Client: The target is 5-keto-4-deoxy-D-glucarate aldolase from Pseudomonadota, with this sequence: MAGHPGVGMAFKARLARGELLLGCNVRHSRTPEIGAILRDCGYSWLMLDNEHSPMTPHLGYDMALGALRAGLLPFARVRRNDEAEIASWLTNGALGVVVPHVNSTDEARRASRAAKYPPQGTLSVPGSIPQFGYGIPLAEASRRFNEESVTMLMIESEAAVEAVEDIAAVPGADVLFVGSSDLVFDMGLPGGYDHPRYVGALERIASAARAHGKGFGVGGVGRDAQWEAVLALGAQVVLTENDLSMLVNRARERSAFFAALAQRRPPPQT

The starting minibinder is: RRADELSDEELEAIVLKKIKLFAGDEDPDNFDFEFYVSGEGDDYFGIEVKLFNKKTNKFNLIEFSVPDD

A model of the two together, with the target as the first chain:
């Protein structure tokens, strides 16, 4: 393993090349193996979603480390822009953080600084940095963490869109990530995801990200028909769907398949 | 503001608006739904919606938060 790029460096290199990076919103699965499962399905990252589906911290940390060992970048979505919550995830196994509701440059700076060890930020150095094992000095592990960790700032309000060029300029912010469901709701748009104001907001966010060398990500597009246009705008970091929806929809397809077969078989003989 | 300060009627109105936005041109009456207030803490709340399309037989888990402004 020595001499190979880490998961975070690989993610950042692919981002710089303009590659599509698929992620899953992990809402329901509680196995450390979820990362390996998603990796074998073509995914590059996952989000442990604590904004809407909190899990016990111990289990969440094990899931993050399991994903990292499988080669997926483990993000935690924190419930709010809170230094203690960001620190708990990043010191215990996550290699990325998704910060919701970032509406100003000051909020972007707070989040970005909370996600890095000194001198780049305010993250308190723990007794070990588990993402890189237990055999390297803490000073080296913390420097490596600062190089490899990925900070995603959610743009999900009109206020955030109006500030997006300044947010994009913040050092340590790696990806501008559009929460489309909340953005469309905040804008009050009927039909939402093809509306010119939403598309215009995406274009503005994408342009800001490019101008500052940042990634552009999108999630929460509620209708599959709109994804082609969203990708054409340059979305790279894509949150495709949550795990519960994938499970339920596939299970319903399978049960419908067998129900149809049962309708075609001969009735039981009397 | 906070989901726990809203009446059941106010919460349902917010959810129905979200469903209409999700549905687009599709009839919102094609959907069965359940919703819950999710999260904890003083400044945190969200709404989770389990949405079943009766016409297509498709399930969606949709969610949103109500930010403190």
């Amino acid at each position: 393993m020595a001499g190979h790029p880490g998961v975070g460096m690989a993610f950042k290199a692919r981002l710089a090349r303009g590659e599509l990076l698929l992620g899953c919103n992990v809402r329901h699965s509680r196995t450390p193996e979820i990362g390996a499962i998603l990796r074998d399905c073509g995914y590059s990252w996952l989000m442990l979603d604590n904004e809407h589906s909190p899990m016990t911290p111990h289990l969440g940390y094990d899931m993050a480390l399991g994903a990292l060992r499988a080669g997926l970048l483990p993000f935690a979505r924190v419930r709010r822009n809170d230094e203690a919550e960001i620190a708990s995830w990043l010191t215990n196994g996550a290699l990325g953080v998704v910060v919701p509701h970032v509406n100003s440059t000051d909020e972007a700076r707070r989040a970005s600084r909370a996600a890095k060890y000194p001198p780049q930020g305010t993250l308190s150095v723990p007794g070990s940095i588990p993402q890189f094992g237990y055999g390297i000095p803490l000073a080296e592990a913390s420097r490596r963490f600062n190089e490899e960790s990925v900070t995603m700032l959610m743009i999900e309000s009109e206020a955030a869109v109006e500030a997006v060029e300044d947010i994009a300029a913040v050092p340590g912010a790696d990806v501008l990530f559009v929460g489309s469901s909340d953005l469309v709701f905040d804008m009050g748009l009927p039909g939402g995801y093809d509306h010119p104001r939403y598309v215009g907001a995406l274009e503005r966010i994408a342009s800001a990200a490019r101008a500052h060398g940042k990634g552009f990500g999108v999630g929460g597009v509620g209708r599959d028909a709109q994804w082609e246009a969203v990708l054409a705008l340059g979305a790279q970091v894509v949150l495709t769907e949550n795990d519960l929806s994938m499970l339920v929809n596939r299970a319903r397809e399978r049960s419908a398949f067998f129900a149809a077969l049962a309708q075609r078989r001969p009735p039981p003989q009397t | 503001r906070r989901a726990d300060e809203l009446s059941d009627e106010e919460l349902e109105a917010i959810v129905l608006k979200k469903i209409k936005l999700f549905a687009g041109d599709e009839d919102p009456d094609n959907f069965d739904f359940e919703f819950y207030v999710s999260g904890e803490g003083d400044d945190y709340f969200g709404i989770e919606v389990k949405l079943f399309n009766k016409k297509t037989n498709k399930f969606n888990l949709i969610e949103f938060s109500v930010p403190d402004d």

Consultant: All structures and binding changes here are computed, not measured.

Client: The first candidate has K18A, K58E and L61D in the binder. The start has no reliable pose, so the old contacts are unknown. Is it stronger or weaker?

Consultant: Predicted weaker. It has no reliable pose either, so contacts cannot explain why. The start remains our template, the best design so far.

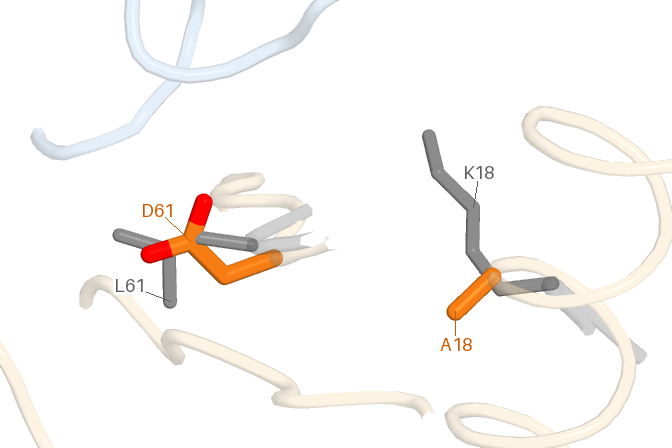
L61D and K18A are overlaid on the old binder, with old side chains gray and new ones orange; target residues, blue when drawn, are out of range. Dashes in these pictures mark polar contacts in a single prediction; the text goes by what most predictions agree on, which may be fewer bonds.

Client: Does D69G, at the binder's tip, reduce binding? Asp69's contacts are unknown too.

Consultant: No, predicted binding increases, and this becomes the template. A pose emerges, but Gly69 makes no lasting contact, so the cause is unclear.

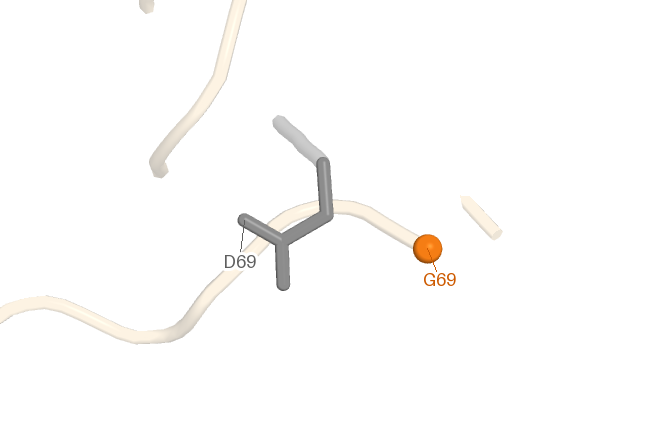
D69G is shown with no target residue nearby.

Client: Judge G46S, in the second strand, where Gly46 has no regular target contact. Does binding drop?

Consultant: No, it is predicted to hold steady, and the template stays. Ser46 stays clear of the target too. Hydrogen bonds gained elsewhere may offset lost contacts, including Leu61's with the target's Asn242 and Leu244.

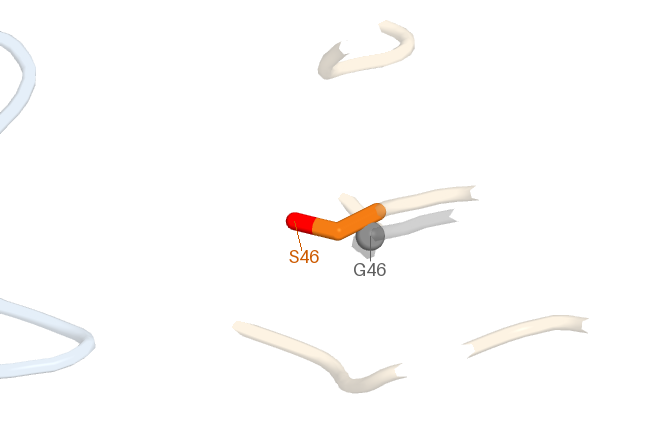
G46S is shown without any target neighbors.

Client: Is D8E likely to make the binder stickier? Asp8, in the helix, has no steady partner on the target.

Consultant: No, likely less sticky in the model, so we discard it. The pose becomes uncertain, which contacts don't explain for so mild a swap.

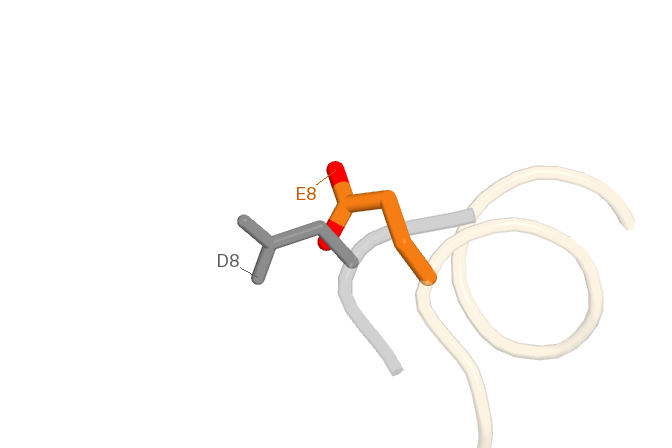
D8E appears with the target out of range.

Client: Next come S38P, G41Y and F64V. Ser38 hydrogen-bonds to the target's His52, Gly41 grazes its Arg80, and Phe64 brushes its Ser181 and Asp182. Stronger or weaker?

Consultant: Far weaker by prediction, with no dependable pose. Proline may disrupt the first strand, but no single swap can be blamed. The template stays.

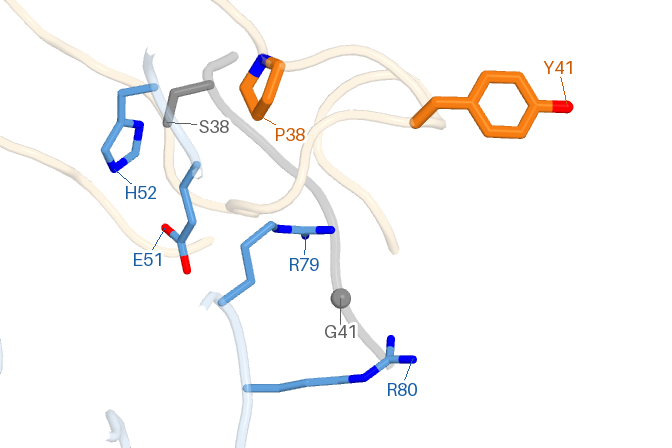
G41Y and S38P are shown with the target's Glu51, His52, Arg79 and Arg80.

Client: Does L6Y reduce binding? Leu6 sits in a loop without lasting target contact.

Consultant: Yes, it reduces predicted binding, and we leave it out. The pose turns unreliable, and contacts offer no reason.

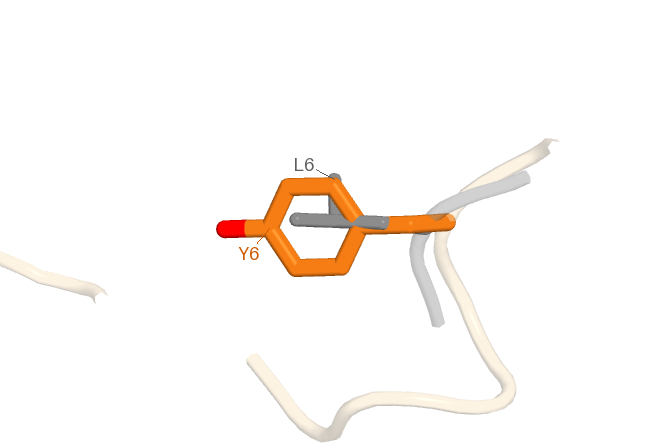
L6Y is drawn with no target residue close by.

Client: Judge K58E alone. Lys58, in the third strand, just reaches the target's Asn249. Does binding drop?

Consultant: Yes, it drops sharply in the prediction, and no clear pose remains. Such a light contact hardly explains that, though the charge reversal may matter. We keep Lys58.

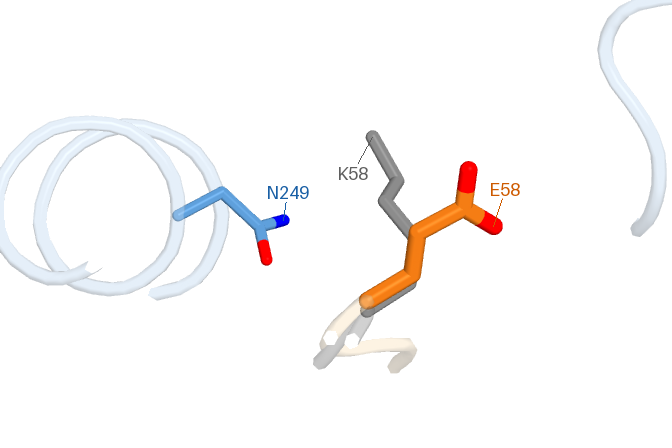
K58E is shown beside the target's Asn249.

Client: Are K18E, S38A and E48D likely to make it stickier? Lys18 lies against the target's Phe185 and hydrogen-bonds to its Ser181 backbone. Ser38 bonds to its His52, and Glu48 forms a salt bridge with its Arg27.

Consultant: No, predicted binding is about unchanged, so the template stays. Glu18 still meets Phe185, and Ala38 cannot form serine's side-chain bond. Asp48 keeps the salt bridge and bonds to His52, perhaps compensating.

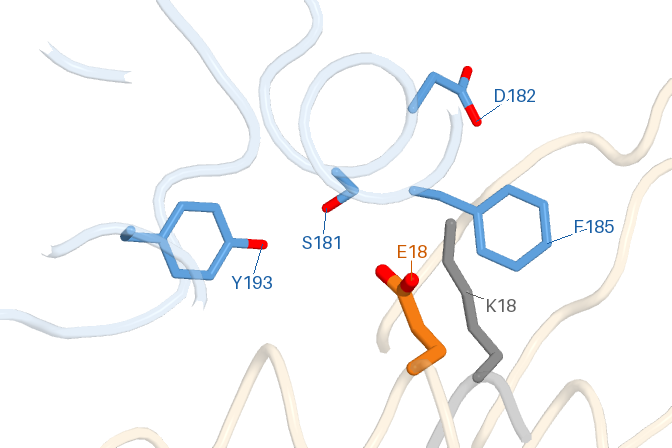
K18E is shown with the target's Ser181, Asp182, Phe185 and Tyr193.

Client: What about K18M, Y36F and S38T? Lys18 and Ser38 have those same contacts, and Tyr36 has no steady one. Stronger or weaker?

Consultant: Predicted stronger, making this the template. Met18 packs against the target's Ser181 and Phe185, and the binder's Ile14 and Val66 also settle onto Phe185. Phe36 stays clear, and Thr38 only grazes the target's His52. Nonpolar cover for that aromatic ring plausibly helps, though the swaps aren't tested separately.

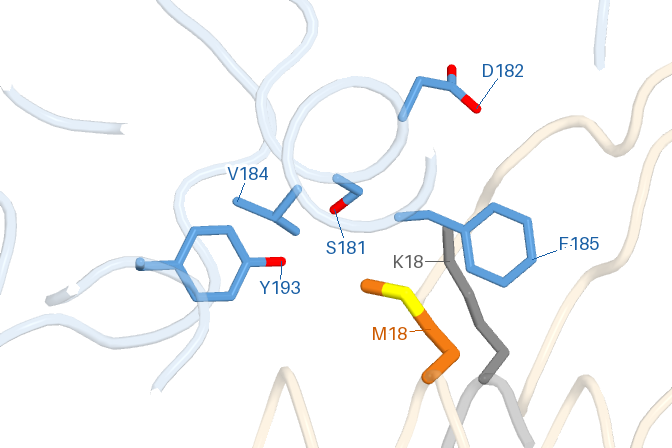
K18M is shown with the target's Ser181, Asp182, Val184, Phe185 and Tyr193.

Client: Does S65Y reduce binding? Ser65, in the third strand, hydrogen-bonds to the target's Glu51 and His101, and through its backbone to Asp182.

Consultant: Yes, the predicted loss is large, so Ser65 stays. Tyr65 keeps the Glu51 and Asp182 bonds but only rests against His101. The binder's Glu63 ends up near the like-charged Glu51. The ring is probably too bulky for this polar spot.

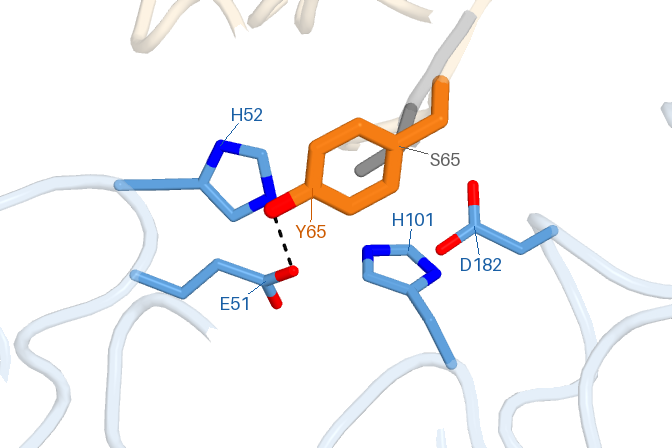
S65Y is shown among the target's Glu51, His52, His101 and Asp182.

Client: Judge F22N. Phe22, in the helix, lies against the target's Gly222 and Arg223, with a backbone bond to the latter. Does binding drop?

Consultant: No, it holds steady in the model, and the template stays. Asn22 loses Arg223 but keeps Gly222 and hydrogen-bonds to the target's Tyr193, apparently an even trade.

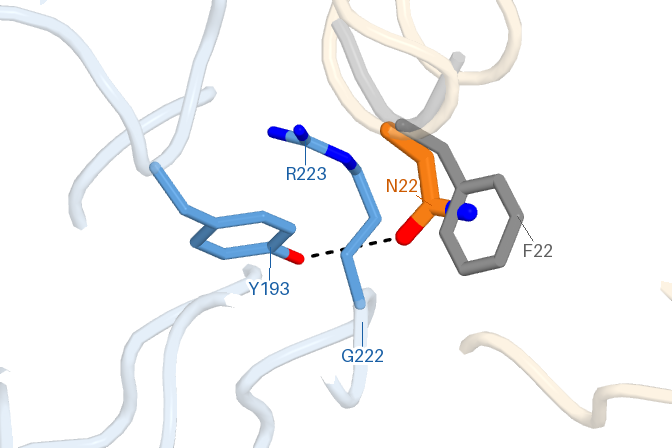
F22N is shown with the target's Tyr193, Gly222 and Arg223.

Client: Are F36Y, F52T and N60D likely to make it stickier? Phe36 has no steady contact, Phe52 skims the target's Arg252, and Asn60 skims its Gly222 and Ser245.

Consultant: No, likely unchanged by prediction, so none is adopted here. Tyr36 stays clear and Asp60 brushes Ser245. Thr52 gains a hydrogen bond to Arg252 while the binder's Asn57 loses one, which may cancel out. Lys58 also forms a salt bridge with the target's Asp224, suggesting why glutamate fares badly at 58.

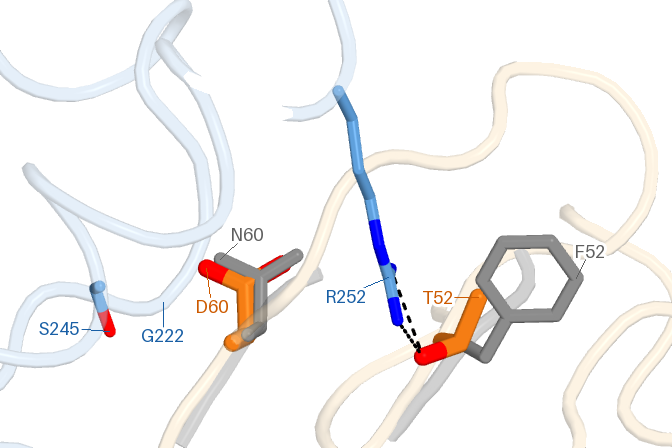
F52T and N60D are shown with the target's Gly222, Ser245 and Arg252.

Client: Is K50H stronger or weaker? Lys50, in the second strand, has no regular target contact.

Consultant: Predicted stronger, and it becomes the template. His50 only brushes the target's Leu244, but Met18 now packs against its Tyr193, and Leu21 against its Gly188. The benefit may be indirect, through a better-seated helix.

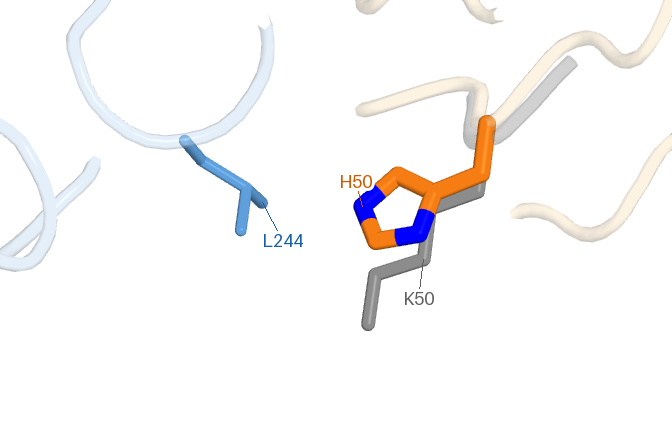
K50H is shown beside the target's Leu244.

Client: Do G24V, F52E and E63R reduce binding? Gly24, in a loop, grazes the target's Gly191, Asp194 and Arg223, and Phe52 its Arg252. Glu63 forms salt bridges with its Arg27 and Arg77, near its Asp49.

Consultant: Yes, predicted binding falls steeply and the pose is no longer trustworthy. Arginine facing two arginines is a plausible cause, though the other swaps could contribute. The template stays.

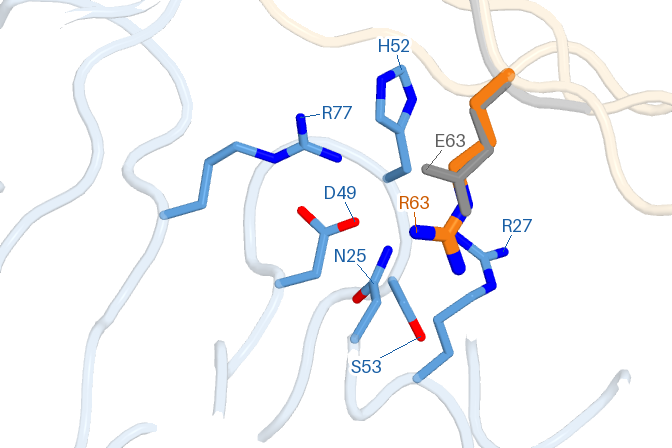
E63R is shown with the target's Asn25, Arg27, Asp49, His52, Ser53 and Arg77.

Client: Judge G41T, F52T and D68I. Gly41 and Asp68, both in loops, have no steady contact in this template, and Phe52 skims the target's Arg252. Does binding drop?

Consultant: No, it climbs in the prediction, and all three are kept. Thr41 packs against the target's Arg79 and Arg80, Thr52 hydrogen-bonds to Arg252, and Ile68 stays clear. The added contacts may outweigh a lost bond between the binder's Tyr44 and Arg79's backbone, but no swap can take sole credit.

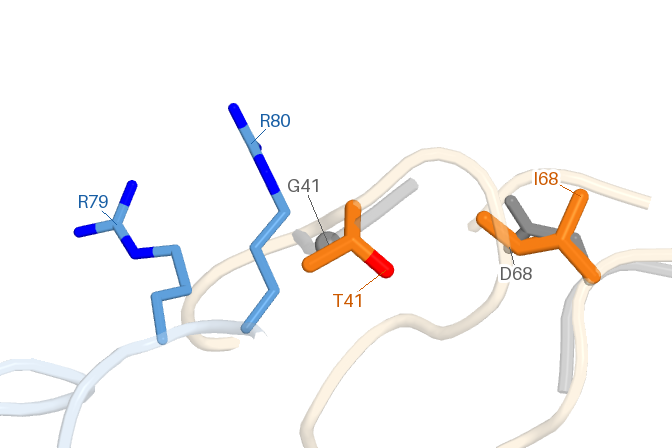
G41T and D68I are shown with the target's Arg79 and Arg80.

Client: Which design is best overall?

Consultant: That last one, predicted to bind far better than the start and with a confident interface. It carries K18M, Y36F, S38T, G41T, K50H, F52T, D68I and D69G: RRADELSDEELEAIVLKMIKLFAGDEDPDNFDFEFFVTGETDDYFGIEVHLTNKKTNKFNLIEFSVPIG

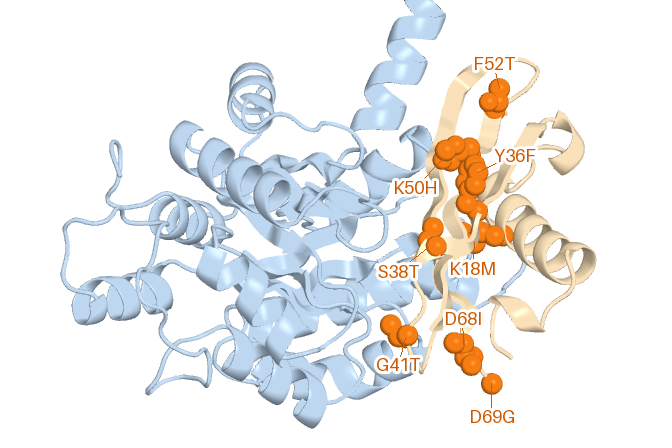
The final complex shows the target in pale blue, the binder in pale orange and the changed side chains as orange spheres.

Client: What does this target want from a binder?

Consultant: The predictions favor nonpolar side chains around the target's Phe185, supplied by Ile14, Met18, Leu21, Phe64 and Val66, with Phe59 against its Leu244 and Val248. They favor acids at binder positions 48 and 63, both facing the target's Arg27 and the latter also Arg77, and lysine at 58 for its Asp224. Small hydroxyl-bearing residues fit at 65 by the target's His101, at 52 by its Arg252, and at 41 by its Arg79 and Arg80. Position 22 accepts phenylalanine or asparagine.

They disfavor a bulky ring at 65 and an acid at 58 and, less certainly, arginine at 63 or proline at 38. Even positions 6 and 8, with no steady target contact, need care.